Scientist: The target is small ribosomal subunit protein bS6 from Bacteroidota.

Target sequence: MSNYEIVFLANPVLSDQQLDETSNKYLDFLKTKKSEVVNFESWGLKKLAYPIQNKTTAFYFLIEIKTEEVSGLSELEILFKRDERVLRWLVTKMDKHAVDYAVSRIKRLKKNKEESKK

Starting binder: GPDVDIPPLRLIAMLQFPDFPFDSYDMLVFMLDRDLNVSGVTNDEDDVTIEKGYVVVYKDGKVDVYEIDQ

Colleague: All structures and binding outcomes here are predictions from modelled interfaces, not measurements.

Scientist: What does Pro7→Tyr/Met14→Arg/Asp69→Glu do to the starting binder?

Colleague: The modelled interaction gets much stronger, and this mutant becomes the current lead. The starting binder has no reliable docked position, but this one does. Tyr7, in the binder's first helix, lies against the target's Leu62, Tyr101, Ala102 and Arg105 and hydrogen bonds to its Glu5 and Glu64. Arg14, in the same helix, only grazes target Leu90, and Glu69, in the tail, makes no lasting contact. Tyrosine plausibly suits this site because its ring covers nonpolar surface while its hydroxyl reaches acidic groups, though the three mutations come together and none can take sole credit.

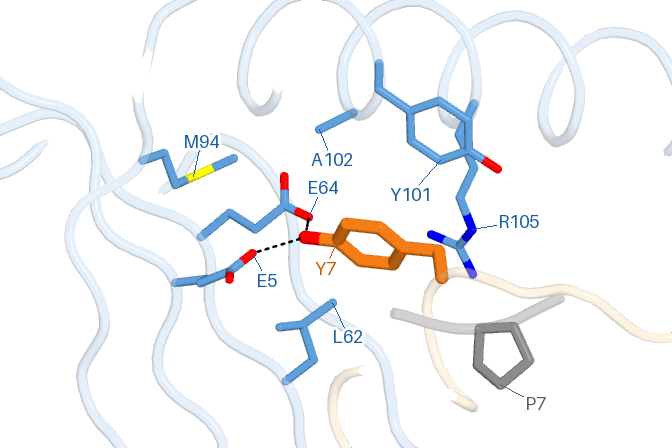
Pro7→Tyr near target Glu5, Leu62, Glu64, Tyr101, Ala102 and Arg105, with the old side chain gray, the new one orange and the target's residues blue. In every panel, a dashed line is a polar contact in that particular model; a bond that most other predictions lack is treated as absent in the text.

Scientist: And Leu11→Arg, in that helix?

Colleague: This mutant is expected to be a stronger binder, so it takes over as the current lead. Leu11 rests against the target's Glu5, Val7 and Trp43. Arginine keeps that packing and adds a salt bridge to Glu5, probably because its long stem can stand in for leucine while its charged tip meets the acid. The neighbours adjust too: binder Tyr7 gains contact with Trp43 but loses its hydrogen bond to Glu5, and binder Arg10 gives up its own salt bridge to Glu5.

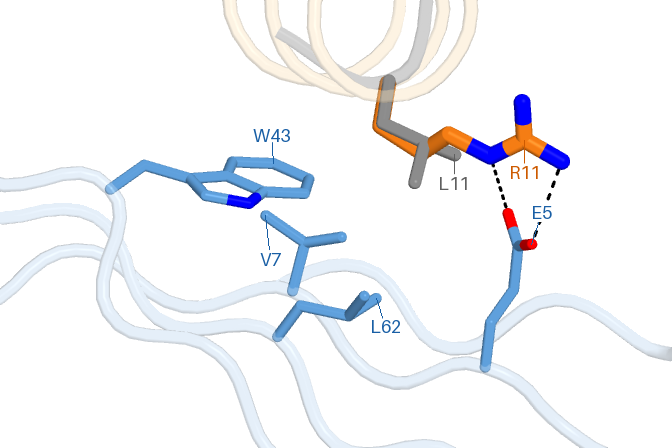
Leu11→Arg beside target Glu5, Val7, Trp43 and Leu62.

Scientist: What happens with Asp33→Thr, in a binder loop?

Colleague: The modelled interaction gets much weaker, and the current lead stays. Asp33 only brushes target Lys47, yet with threonine the binder has no dependable placement. So little contact doesn't explain the loss. Aspartate may shape the loop or offer a useful negative charge near the lysine.

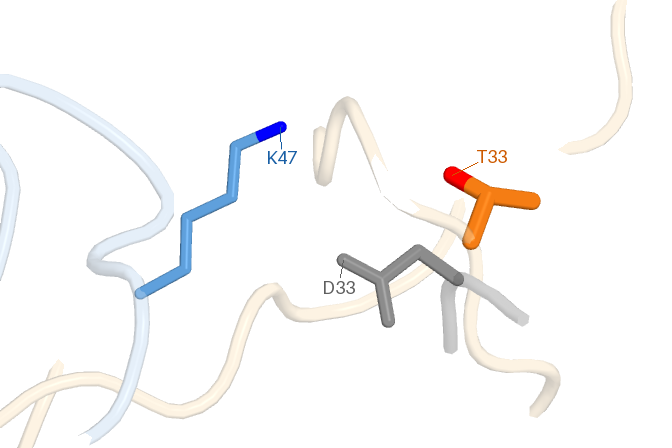
Asp33→Thr near target Lys47, with the mutant overlaid on the current lead's pose.

Scientist: How does Tyr7→Ser/Arg14→Lys/Lys62→Glu compare?

Colleague: It is expected to be a much weaker binder than the current lead. Serine still touches the target's Tyr101 and Arg105, but loses tyrosine's contacts with Trp43, Leu62 and Ala102 and its hydrogen bond to Glu64. Lys14 remains peripheral, and binder position 62, on a strand, has no lasting contact either way. Binder Asp5 picks up packing against target Arg105 and a salt bridge to Arg108, and binder Ile6 settles against Tyr101, without making up the difference. Losing the ring is the likeliest cause, though it isn't tested alone.

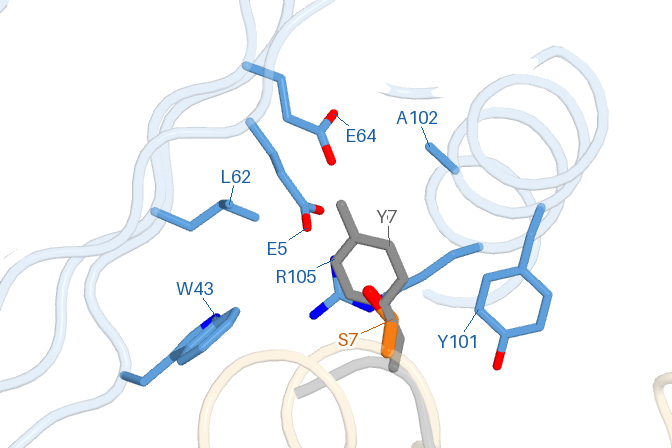
Tyr7→Ser among target Trp43, Leu62, Glu64, Tyr101, Ala102 and Arg105.

Scientist: What about Ile6→Gln/Tyr7→Glu/Asp33→Asn?

Colleague: Here the modelled interaction gets much weaker, with no trustworthy docking, so none of these is kept. Binder Ile6, in the first helix, has only slight contact with target Tyr101. Glutamate at position 7 removes the ring and would bring negative charge near the target's Glu5 and Glu64, which could repel it. Asp33 also loses its charge, so the causes can't be separated.

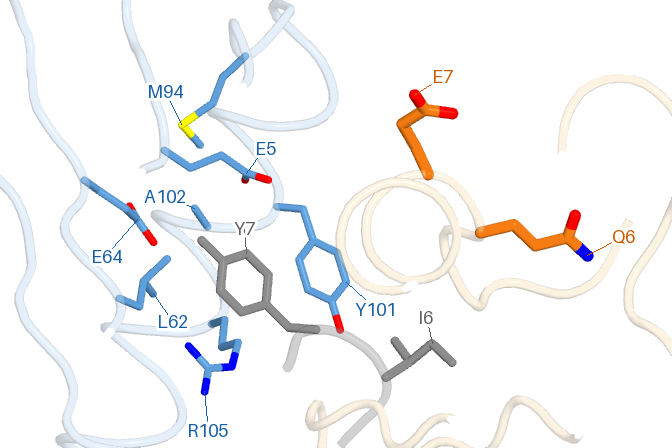
Tyr7→Glu and Ile6→Gln overlaid on the current lead's pose, near target Glu5, Leu62, Glu64, Tyr101 and Arg105.

Scientist: And Asp5→Ser, just ahead of the helix?

Colleague: That mutant is expected to be a much weaker binder, and the current lead stands. Binder Asp5 forms a salt bridge with target Arg105. Serine is shorter and uncharged, and with it the complex no longer settles into a reliable arrangement. As this is the only mutation, it suggests the charge pair helps anchor the start of the helix.

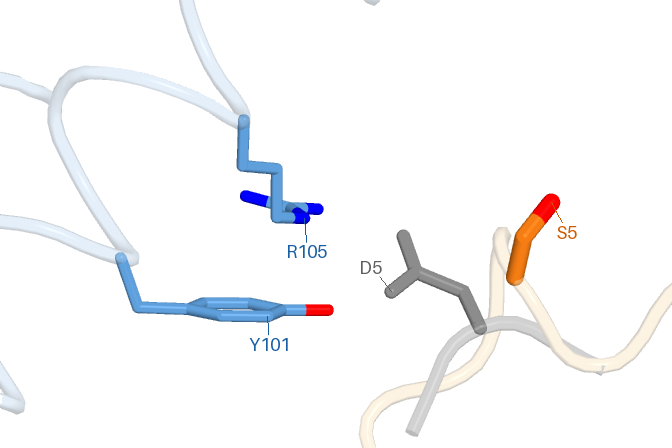
Asp5→Ser overlaid on the current lead's pose, beside target Tyr101 and Arg105.

Scientist: Where does Tyr7→Ser/Pro8→Val/Asp33→Tyr land?

Colleague: The modelled interaction gets much weaker, leaving the current lead in place. No convincing pose emerges. The mutant gives up the broad contacts of Tyr7, replaces the helix residue Pro8 where it meets target Trp43, and puts a bulky ring at loop position 33. Both other positions have already been changed in mutants that fare badly, so this says little about valine itself.

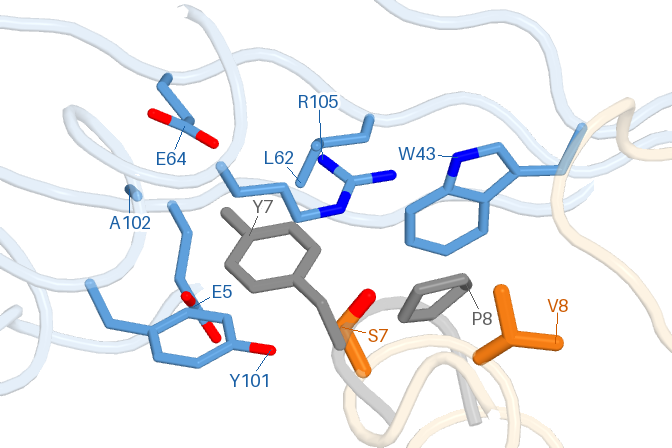
Tyr7→Ser and Pro8→Val overlaid on the current lead's pose, near target Trp43, Leu62, Glu64, Tyr101 and Arg105.

Scientist: What comes of Tyr7→Gln/Gln16→Lys/Asn37→Phe?

Colleague: A much weaker binder is expected, with no settled position on the target, so these mutations are dropped. In the current lead, Gln16 at the helix's far end lies against target Leu48 and hydrogen bonds to Tyr60 and the backbone of Ala49, while its own backbone bonds to Tyr50. Binder loop residue Asn37 rests on target Lys47 and hydrogen bonds to its backbone. An amide can both donate and accept hydrogen bonds, whereas lysine's side chain only donates and phenylalanine's does neither. Those changes and the missing Tyr7 ring could all contribute.

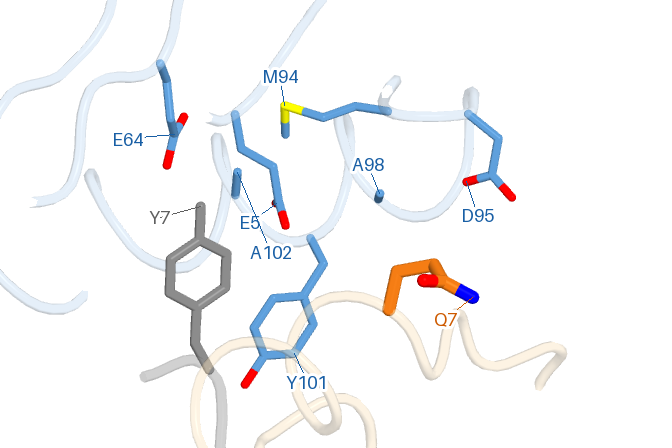
Tyr7→Gln overlaid on the current lead's pose, near target Glu5, Glu64, Met94, Tyr101 and Ala102.

Scientist: How about Ile12→Leu/Leu15→Val/Asp33→Ser?

Colleague: The modelled interaction gets much weaker and the docking becomes uncertain, so the current lead is unchanged. On the binder's helix, Ile12 fits against target Trp43, Lys46 and Tyr60. Leu15 nestles among target Val7, Leu9, Arg88 and Trp89, with a backbone hydrogen bond to Arg88. The replacements stay hydrophobic but differ in branching or reach, which might spoil the fit. However, replacing Asp33 can be damaging by itself, so they may not be responsible.

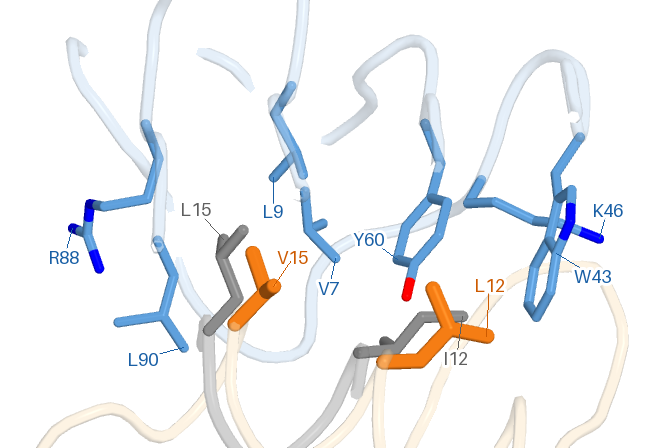
Leu15→Val and Ile12→Leu among target Val7, Leu9, Trp43, Lys46, Tyr60 and Arg88.

Scientist: What does Pro8→Ile do by itself?

Colleague: The modelled interaction gets stronger, making this the current lead, with Ile8 added to Tyr7, Arg11, Arg14 and Glu69. Both proline and isoleucine lie against target Trp43, so no new partner explains the gain. Isoleucine may cover the indole ring more fully, or its backbone may sit more comfortably in the helix.

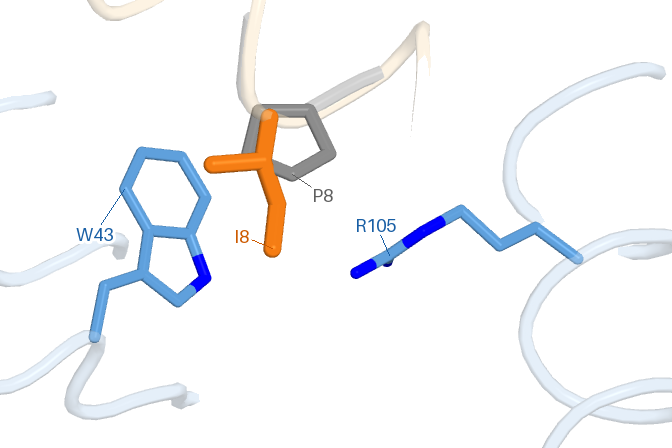
Pro8→Ile near target Trp43 and Arg105.

Scientist: And Arg11→Tyr/Leu15→Phe/Val38→Met?

Colleague: This one is expected to be a much weaker binder than the current lead, although it still docks. Tyr11 keeps the packing against target Glu5, Val7 and Trp43, but trades the salt bridge to Glu5 for a hydrogen bond. Phe15 touches the same target residues as Leu15, which in the current lead include Tyr60 and Leu90, but loses the backbone hydrogen bond to Arg88. Binder loop position 38 only skims target Ala49 either way.

Elsewhere, binder Tyr7 gains packing and a hydrogen bond with Glu5, and Arg14 leans on Leu90. But Ile12 loses Trp43, and Asn37 loses its bond to the Lys47 backbone. The larger rings may nudge the binder out of its close fit, and the lost charge may add to the cost.

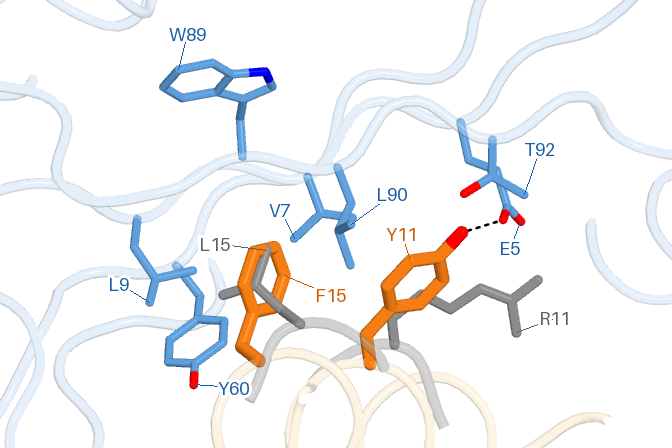
Leu15→Phe and Arg11→Tyr beside target Glu5, Val7, Leu9, Tyr60, Trp89 and Leu90.

Scientist: What is the prediction for Ile8→Met/Ile12→Asp/Val38→Met?

Colleague: The modelled interaction gets much weaker, with no reliable pose, and the current lead holds. Both binder isoleucines normally touch target Trp43, and Ile12 also meets Lys46 and Tyr60. Aspartate is my main suspect, since burying a charge against aromatic rings is costly even with a lysine nearby. The methionines' share is unknown.

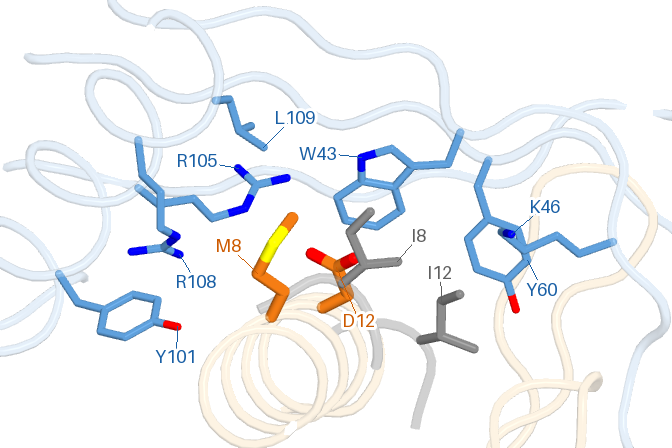
Ile12→Asp and Ile8→Met overlaid on the current lead's pose, near target Trp43, Lys46, Tyr60 and Arg105.

Scientist: How does Asp5→Arg fare?

Colleague: It is expected to be a much weaker binder and isn't kept. The salt bridge partner of target Arg105 becomes another positive charge, and the binder's placement turns uncertain. Repulsion may contribute, but neutral serine also does badly, so the missing acid is the simpler explanation.

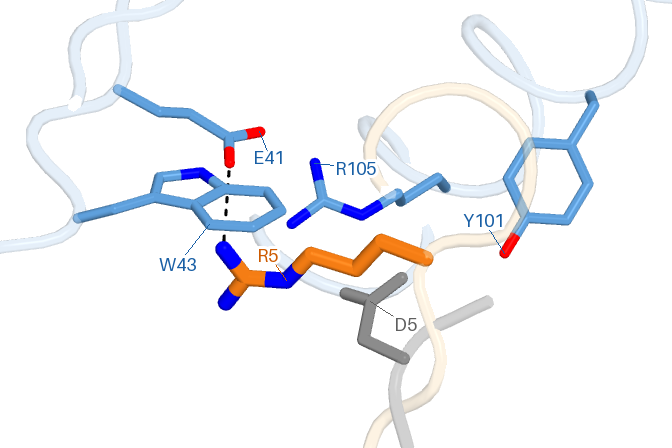
Asp5→Arg near target Glu41, Trp43, Tyr101 and Arg105.

Scientist: And Asp5→Tyr/Ile12→Lys/Gln16→Met?

Colleague: Against the current lead, the modelled interaction gets much weaker, and no credible docking remains. Tyrosine can't form the salt bridge with target Arg105. Lysine would put a positive charge beside target Lys46 and the aromatic patch, and methionine lacks the amide that bonds to target Ala49 and Tyr60. Any of these could account for the loss.

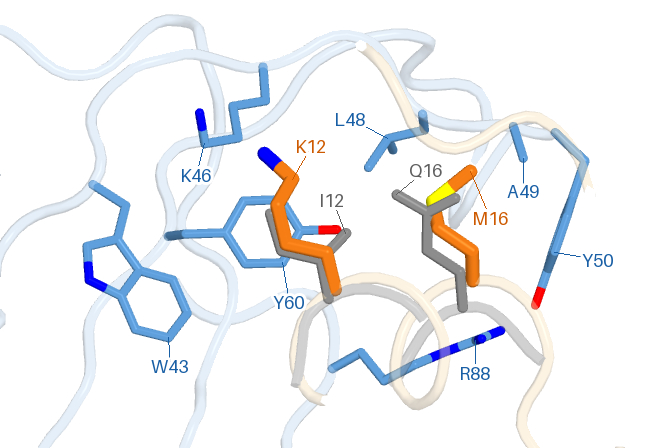
Gln16→Met and Ile12→Lys overlaid on the current lead's pose, near target Trp43, Lys46, Leu48, Ala49, Tyr50 and Tyr60.

Scientist: What about Arg11→Ala/Arg14→Tyr/Phe17→Pro?

Colleague: Expect a much weaker binder, without a dependable pose, so the current lead remains. Alanine is too short to reproduce Arg11's packing and has no charge to pair with target Glu5. Arg14 has little contact to lose. Phe17, in the loop after the binder's helix, rests on target Ala49, and proline would remove that ring and constrain the backbone. The changes at 11 and 17 seem the likelier causes, but neither is isolated.

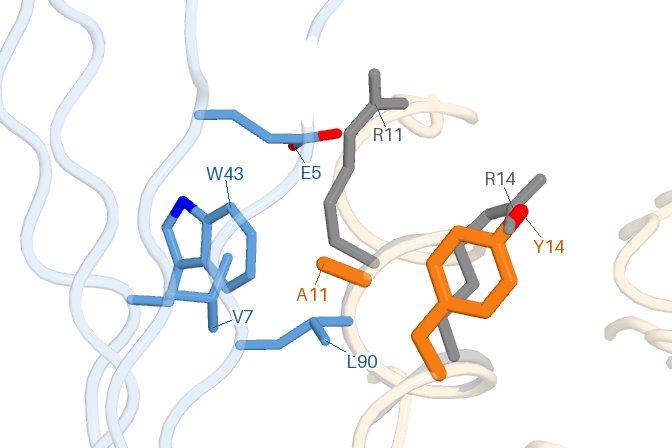
Arg11→Ala and Arg14→Tyr near target Glu5, Val7, Trp43 and Leu90.

Scientist: What happens with Asp5→Leu?

Colleague: The modelled interaction gets much weaker, and the current lead is retained. Leucine is branched much like aspartate but can't form a salt bridge with target Arg105, and the binder again lacks a reliable position. Small polar, positive and hydrophobic replacements all do badly alone, which points to the negative charge as what matters.

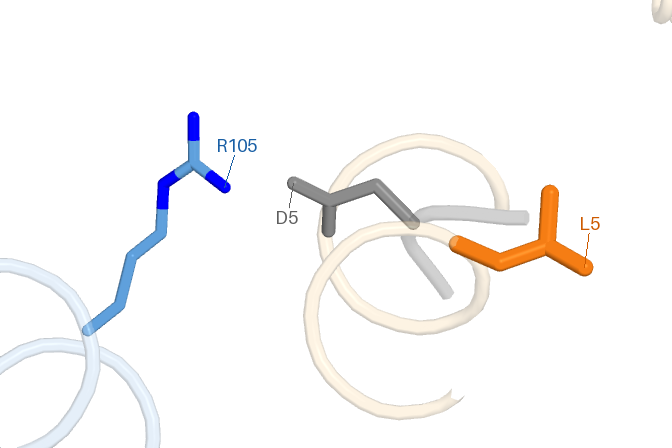
Asp5→Leu beside target Arg105.

Scientist: Which design comes out best overall?

Colleague: The one carrying Pro7→Tyr/Pro8→Ile/Leu11→Arg/Met14→Arg/Asp69→Glu. It is expected to be a much stronger binder than the starting design, and its interface is predicted with confidence.

Final binder: GPDVDIYILRRIARLQFPDFPFDSYDMLVFMLDRDLNVSGVTNDEDDVTIEKGYVVVYKDGKVDVYEIEQ

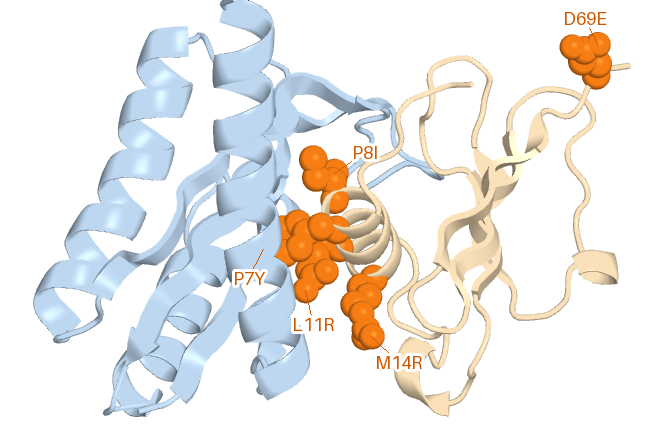
The whole final complex, with the target pale blue, the binder pale orange and the side chains that differ from the start as orange spheres.

Scientist: So what does this target want from a binder?

Colleague: The predictions favor a helix with a hydrophobic face and well-placed charges. Asp5 just ahead of it pairs with target Arg105, and Arg11 pairs with target Glu5 while also packing against Val7 and Trp43. Ile8 is preferred to proline against Trp43. Single mutations support all three choices.

The evidence for the rest comes from contacts and combined mutations. It favors tyrosine at binder position 7, to fill the site around target Leu62 and Tyr101 and bond to Glu64, with Ile12 and Leu15 covering the patch around Trp43, Tyr60, Val7 and Leu9. The binder's Gln16 and Asn37 supply amides, and its Phe17 a ring, for the target loop from Lys47 to Tyr50.

The predictions argue against removing the acid at binder position 5 and, less directly, against losing the ring at 7, putting charge at 12, or placing aromatic rings at 11 and 15 together. They also favor keeping Asp33, even though it has hardly any contact with the target.